A tryptophan, with its broad aromatic ring, is the most distinctive residue at this site on a transcriptional regulatory protein from Myxococcota. The site is mostly helical, and the binder is an 83-residue miniprotein.

Target: MCREVGRVLDCIGDKWSVLVMRLLAQRSQRFSELRRCISGVSQKMLTATLRKLERNGFITRKVTPTVPARVDYALSALGRDVMVPIDALASWALANQQKVTRARSTYDARASRDTPLARR

Starting binder: SAAAELIDVINKTTEGQSEEAVKRAAEFKAALDRFAGSGSEEDLQLFKKREKQYVDAALDSVPAFILSFPMGKAGEFINSVLQ

Every structure and change in binding here is computed, not measured. Each mutant is built on the template, meaning the best design so far, and compared with it. Replacements always refer to the binder.

## Mutant 1: G75->E

G75 sits in helix 4 of the starting binder, which has no reliable pose from which to read contacts. G75->E is predicted to improve affinity greatly, and the mutant becomes the template.

A pose emerges, with E75 against target Q26. Glutamate offers a side chain to meet this polar neighbor and favors a helix more than glycine does; either could help.

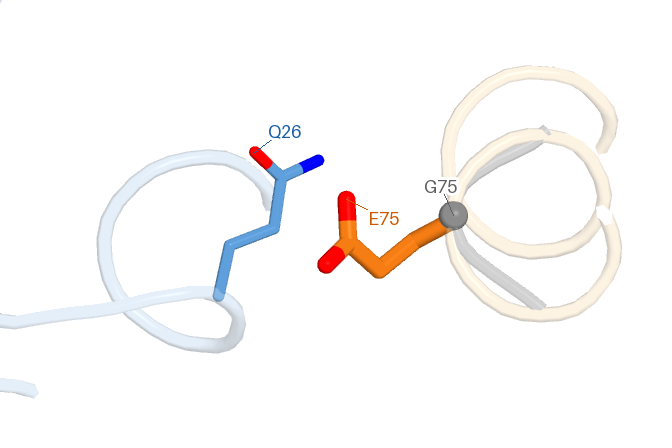
G75->E beside target Q26, with the old side chain gray, the new one orange and target residues blue. Dashes in these pictures mark polar contacts in a single prediction; only those that persist from model to model count as bonds in the text.

## Mutant 2: K12->P and F65->L

K12, in helix 1, rests on target L94, while F65, in helix 4, contacts target I12, V18, L89 and A90. The modelled interaction loses much of its strength against the template.

P12 makes no lasting contact. L65 keeps L89 and A90 and adds I86, but loses I12 and V18. Proline may disrupt helix 1, though the two effects cannot be separated.

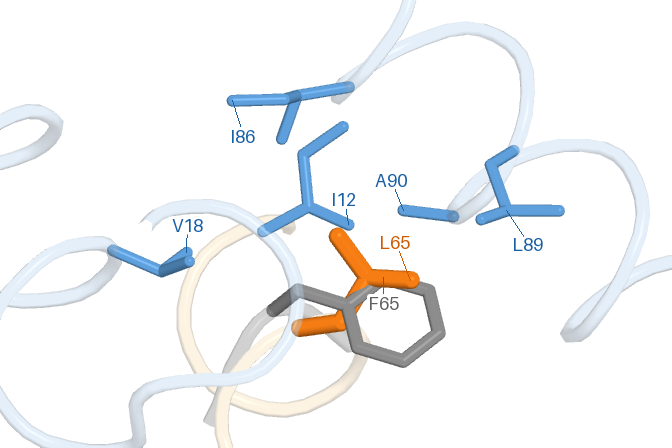
F65->L with target I12, V18, I86, L89 and A90.

## Mutant 3: V9->A and D56->Y

V9, in helix 1, grazes target L94, and D56, in helix 3, hydrogen-bonds to target S39. Introduced together, the replacements are a large setback for predicted binding.

No dependable pose remains. Tyrosine may be too bulky to reproduce aspartate's short-range hydrogen bond, but V9->A could also contribute.

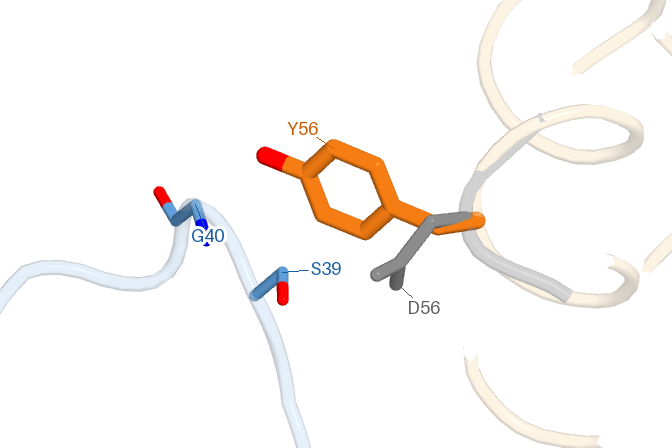
D56->Y overlaid on the template's pose, near target S39 and G40.

## Mutant 4: F69->Y

F69, in helix 4, lies across target D87, A90, S91 and L94. One would expect this mutant to bind far more weakly than the template.

Its placement becomes uncertain. Tyrosine adds only a hydroxyl, which this template may struggle to accommodate, but there are no contacts to confirm that.

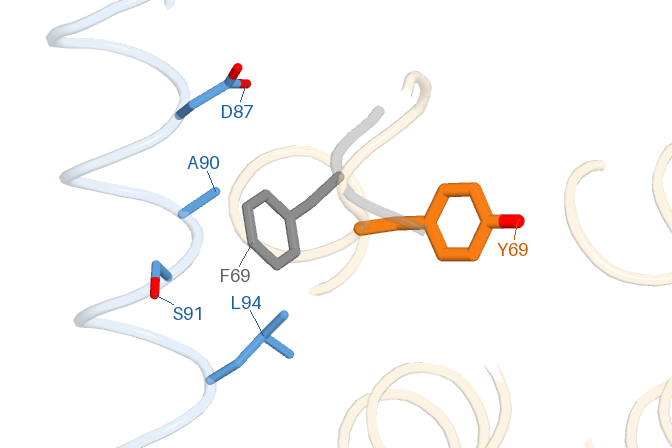
F69->Y overlaid on the template's pose, with target D87, A90, S91 and L94.

## Mutant 5: L59->F and S68->T

L59, in helix 3, touches target W16 and L19. S68, in helix 4, sits against target R22 and makes a backbone hydrogen bond to it. The pair is predicted to reduce affinity sharply.

The mutant has no trustworthy pose. Both side chains grow, and threonine branches close to the backbone, so crowding is plausible at either position.

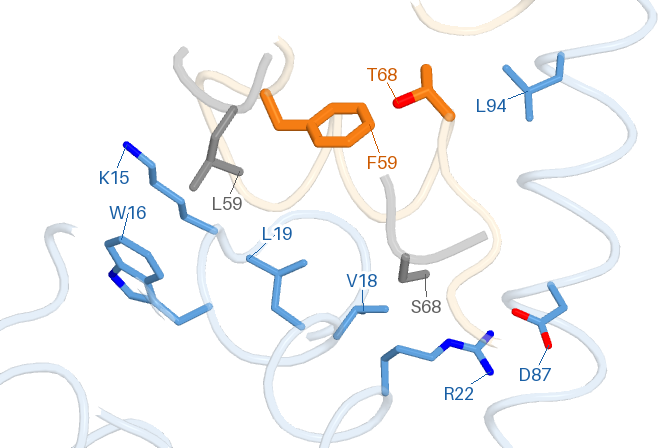
S68->T and L59->F overlaid on the template's pose, near target W16, L19 and R22.

## Mutant 6: E15->H and F69->Y

E15, in a loop, brushes target Q97 and Q98, while F69 covers target D87, A90, S91 and L94. Computed affinity worsens greatly.

Again the pose is unresolved. F69->Y does this alone on the same template, so little can be learned about histidine at 15.

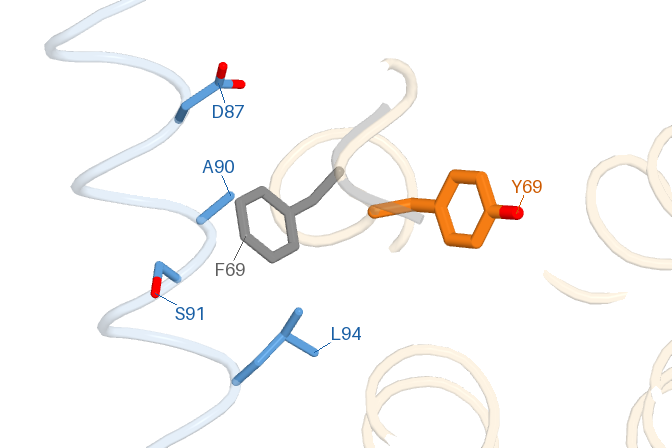
F69->Y overlaid on the template's pose, beside target D87, A90, S91 and L94.

## Mutant 7: E15->N and P70->L

E15 lies at the fringe, near target Q97 and Q98, and P70, in helix 4, has no stable target contact. The replacements greatly improve predicted affinity, and this mutant becomes the template.

Neither new residue holds a contact. Binder S68 gains another hydrogen bond to target R22, while F65 leaves target I12 and V18. Removing proline restores a backbone NH and may regularize helix 4, but N15 could share the credit.

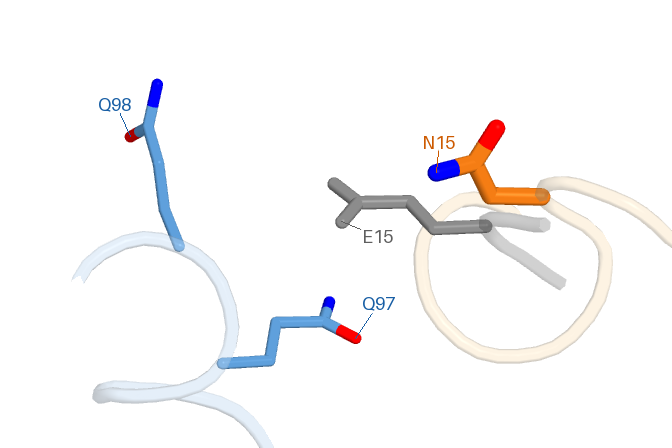
E15->N near target Q97 and Q98.

## Mutant 8: A64->Y and F65->M

In helix 4, A64 touches target K15 and L19, and F65 now touches target L89 and A90. The modelled interaction loses strength against the template.

Y64 reaches target G13, D14, K15 and V18, hydrogen-bonding to the G13 backbone, but gives up L19. M65 meets I86 and L89. Extra contacts need not mean a better fit: the large ring may sit awkwardly in alanine's place.

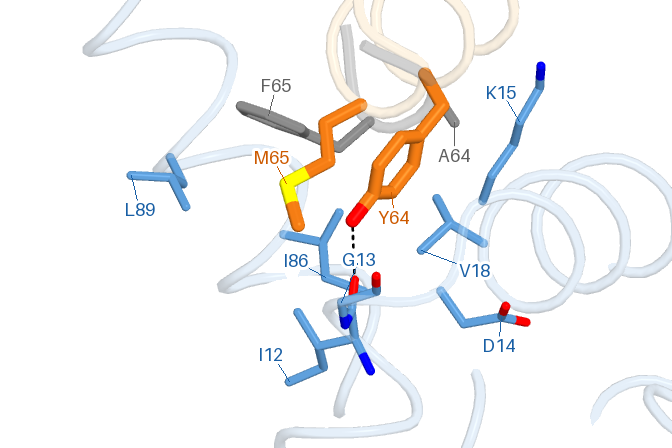
A64->Y and F65->M among target G13, D14, K15, V18, I86 and L89.

## Mutant 9: F65->I and F69->M

These phenylalanines cover target L89 and A90 (F65) and D87, A90, S91 and L94 (F69). Replacing both is a setback for predicted binding.

I65 contacts I86 and A90, and M69 keeps only D87 and A90. Binder K52 also loses target C37 and S39. Methionine may cover this helical surface less well than a flat ring, although neither replacement is isolated.

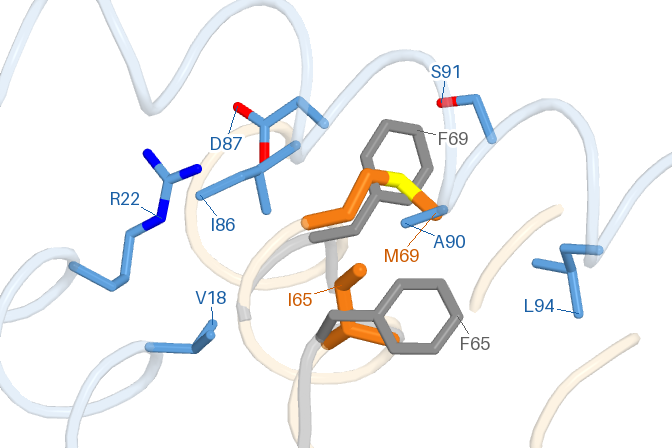
F69->M and F65->I with target I86, D87, A90, S91 and L94.

## Mutant 10: F69->Y and E75->G

F69 spans its patch from target D87 to L94, and E75 leans on target Q26. One would expect the mutant to bind far more weakly than the template.

The pose shifts. Y69 meets target R22, A90 and L94, G75 only skims target L23 and C37, and binder K52 and D56 lose their hydrogen bonds to target S39. Undoing the earlier gain at 75 is a likely contributor.

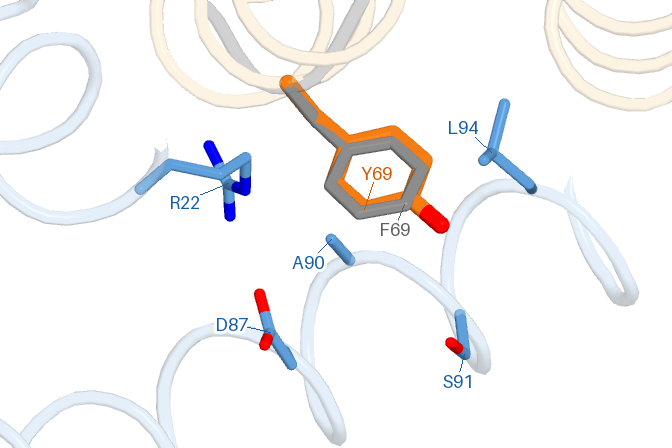
F69->Y with the template overlaid on the new pose, near target R22, A90 and L94.

## Mutant 11: I66->V

I66, in helix 4, contacts target A90 and L94. I66->V is predicted to roughly preserve affinity, and the template stays.

V66 loses A90 but keeps L94, suggesting that a smaller branched hydrophobe is enough here.

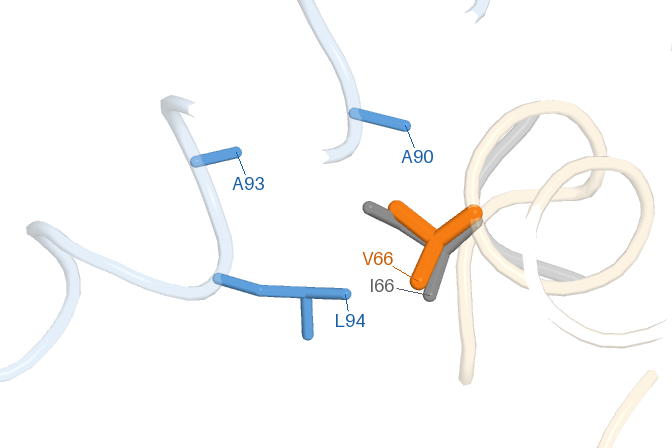
I66->V with target A90, A93 and L94.

## Mutant 12: E19->D and F69->Y

E19, in helix 2, has no persistent target contact, while F69 rests on target D87, A90, S91 and L94. Computed affinity is about maintained, and the template is kept.

D19 also stays clear of the target, and Y69 retains all of phenylalanine's partners. Tyrosine's effect therefore seems to depend on context: N15 and L70, or D19, may make it tolerable. This also points toward E75->G as the liability in mutant 10.

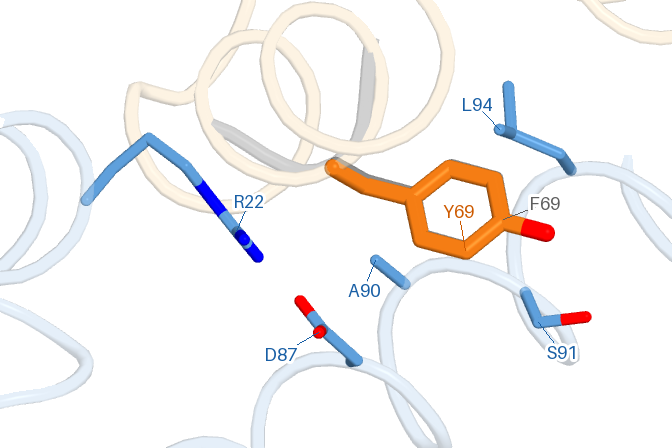
F69->Y with target R22, D87, A90, S91 and L94.

## Mutant 13: S68->Y

S68 nestles against target R22, hydrogen-bonding through both backbone and side chain. The replacement greatly weakens predicted affinity.

Y68 touches target V18, R22, M83, I86 and D87, but only the backbone hydrogen bond survives. A small hydroxyl placed beside the arginine appears to be worth more than added bulk.

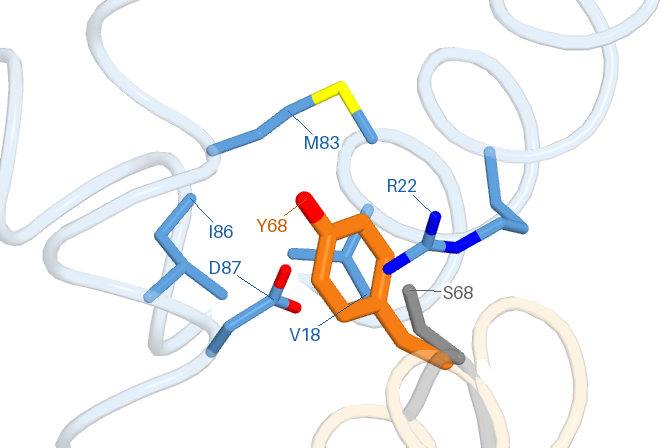
S68->Y among target V18, R22, M83, I86 and D87.

## Mutant 14: M71->W

M71, in helix 4, lies along target R22 and L23. The tryptophan mutant's modelled interaction is weaker than the template's.

W71 adds target L19, and binder D60 forms a salt bridge with target K15, but binder K52 loses target C37. The rigid ring may nudge the helices where flexible methionine adapts.

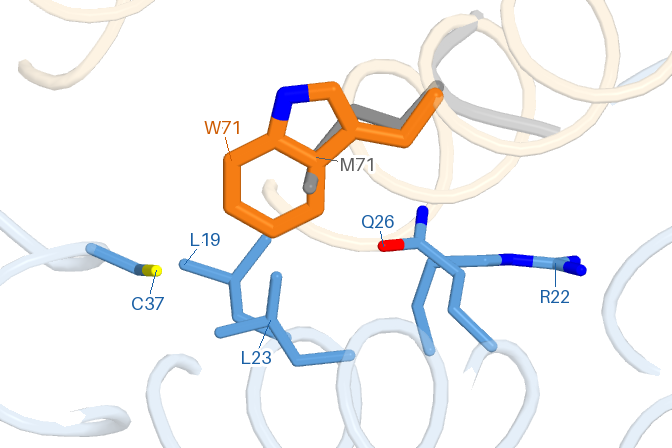
M71->W with target L19, R22 and L23.

## Mutant 15: L59->H

In this template, L59 contacts target L19. L59->H is a roughly neutral change for predicted binding and is not carried forward.

H59 touches target K15, W16 and L19 and hydrogen-bonds to the K15 backbone, while binder D60 pairs with K15. These gains may just offset the cost of burying a more polar side chain.

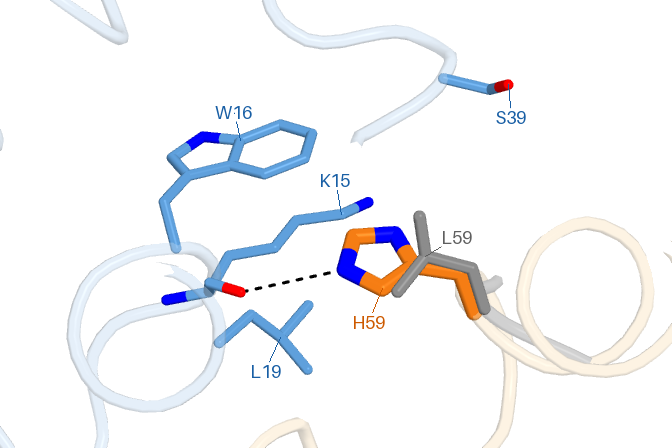
L59->H with target K15, W16 and L19.

## Mutant 16: L59->V and I66->F

L59 rests on target L19, and I66 on target A90 and L94. One would expect this mutant to bind more weakly than the template.

V59 makes only glancing contacts. F66 adds target A93, but its neighbor F65 loses target L89. Valine may be too short, phenylalanine too large, or both.

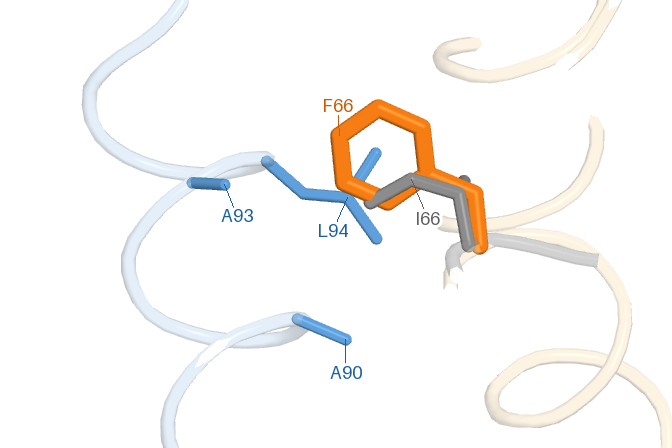
I66->F with target A90, A93 and L94.

## Mutant 17: L59->D and F69->M

L59 covers target L19, and F69 the patch of target D87, A90, S91 and L94. The pair is predicted to reduce affinity greatly.

D59 forms a salt bridge with target K15 but abandons L19, and M69 keeps only A90. The charge pair probably cannot repay the packing lost at both positions.

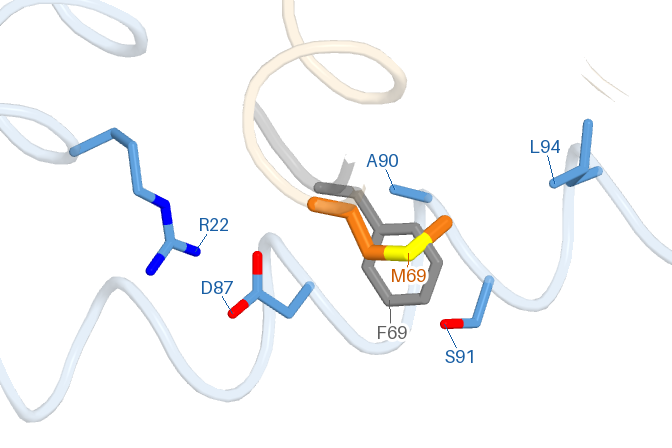
F69->M with target D87, A90, S91 and L94.

## Mutant 18: F65->M

F65 contacts target L89 and A90. With methionine there, computed affinity is about maintained, and the template stands.

M65 trades A90 for I86 while keeping L89, so a flexible hydrophobe seems sufficient. This implicates A64->Y in the decline of mutant 8.

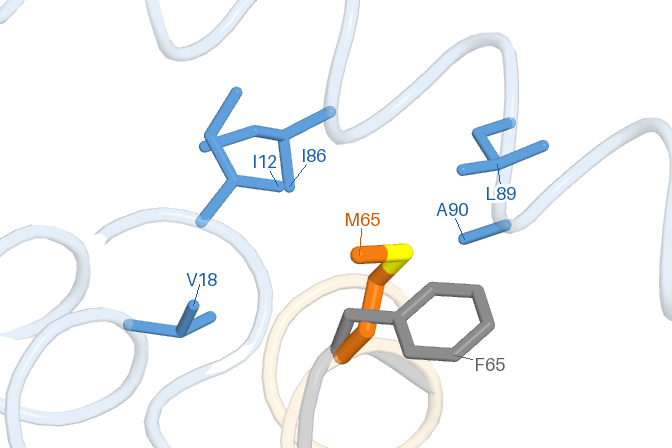
F65->M with target I86, L89 and A90.

## What the target wants

The best design overall is mutant 7, which carries G75->E, E15->N and P70->L. It has a confidently modelled interface and is predicted to bind far better than the start.

Final binder: SAAAELIDVINKTTNGQSEEAVKRAAEFKAALDRFAGSGSEEDLQLFKKREKQYVDAALDSVPAFILSFLMGKAEEFINSVLQ

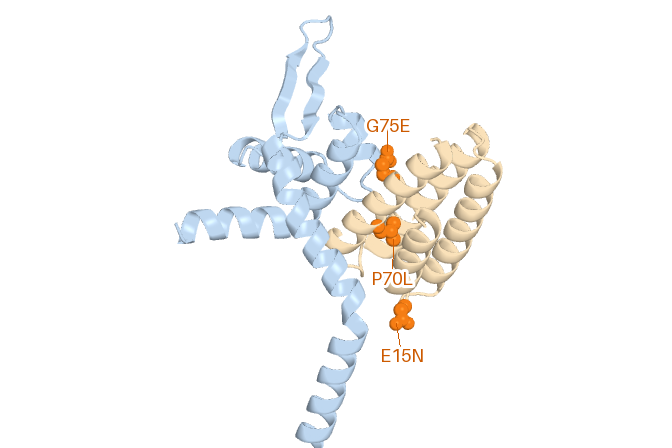
The final complex, with the target pale blue, the binder pale orange and side chains that differ from the start as orange spheres.

The predictions favor an interface carried by binder helix 4, with small serine at 68 hydrogen-bonding to target R22, flexible methionine at 71 against R22 and L23, and glutamate at 75 beside Q26. On the target's D87 to L94 stretch, they favor an aromatic ring at 69, most dependably phenylalanine, supported by phenylalanine or methionine at 65 and isoleucine or valine at 66.

In helix 3, position 59 should reach target L19, as leucine and histidine do, while binder K52 and D56 hydrogen-bond to target S39. Binder K12 adds a contact with target L94. N15 and L70 are worth keeping together, although neither steadily touches the target.

The predictions disfavor glycine at 75 and large rings at 68, 71 and probably 64. Proline at 12, tyrosine at 56, methionine at 69 and valine, aspartate or phenylalanine at 59 are also suspect, though seen only in pairs. Preserving a snug fit appears to matter more here than adding contacts.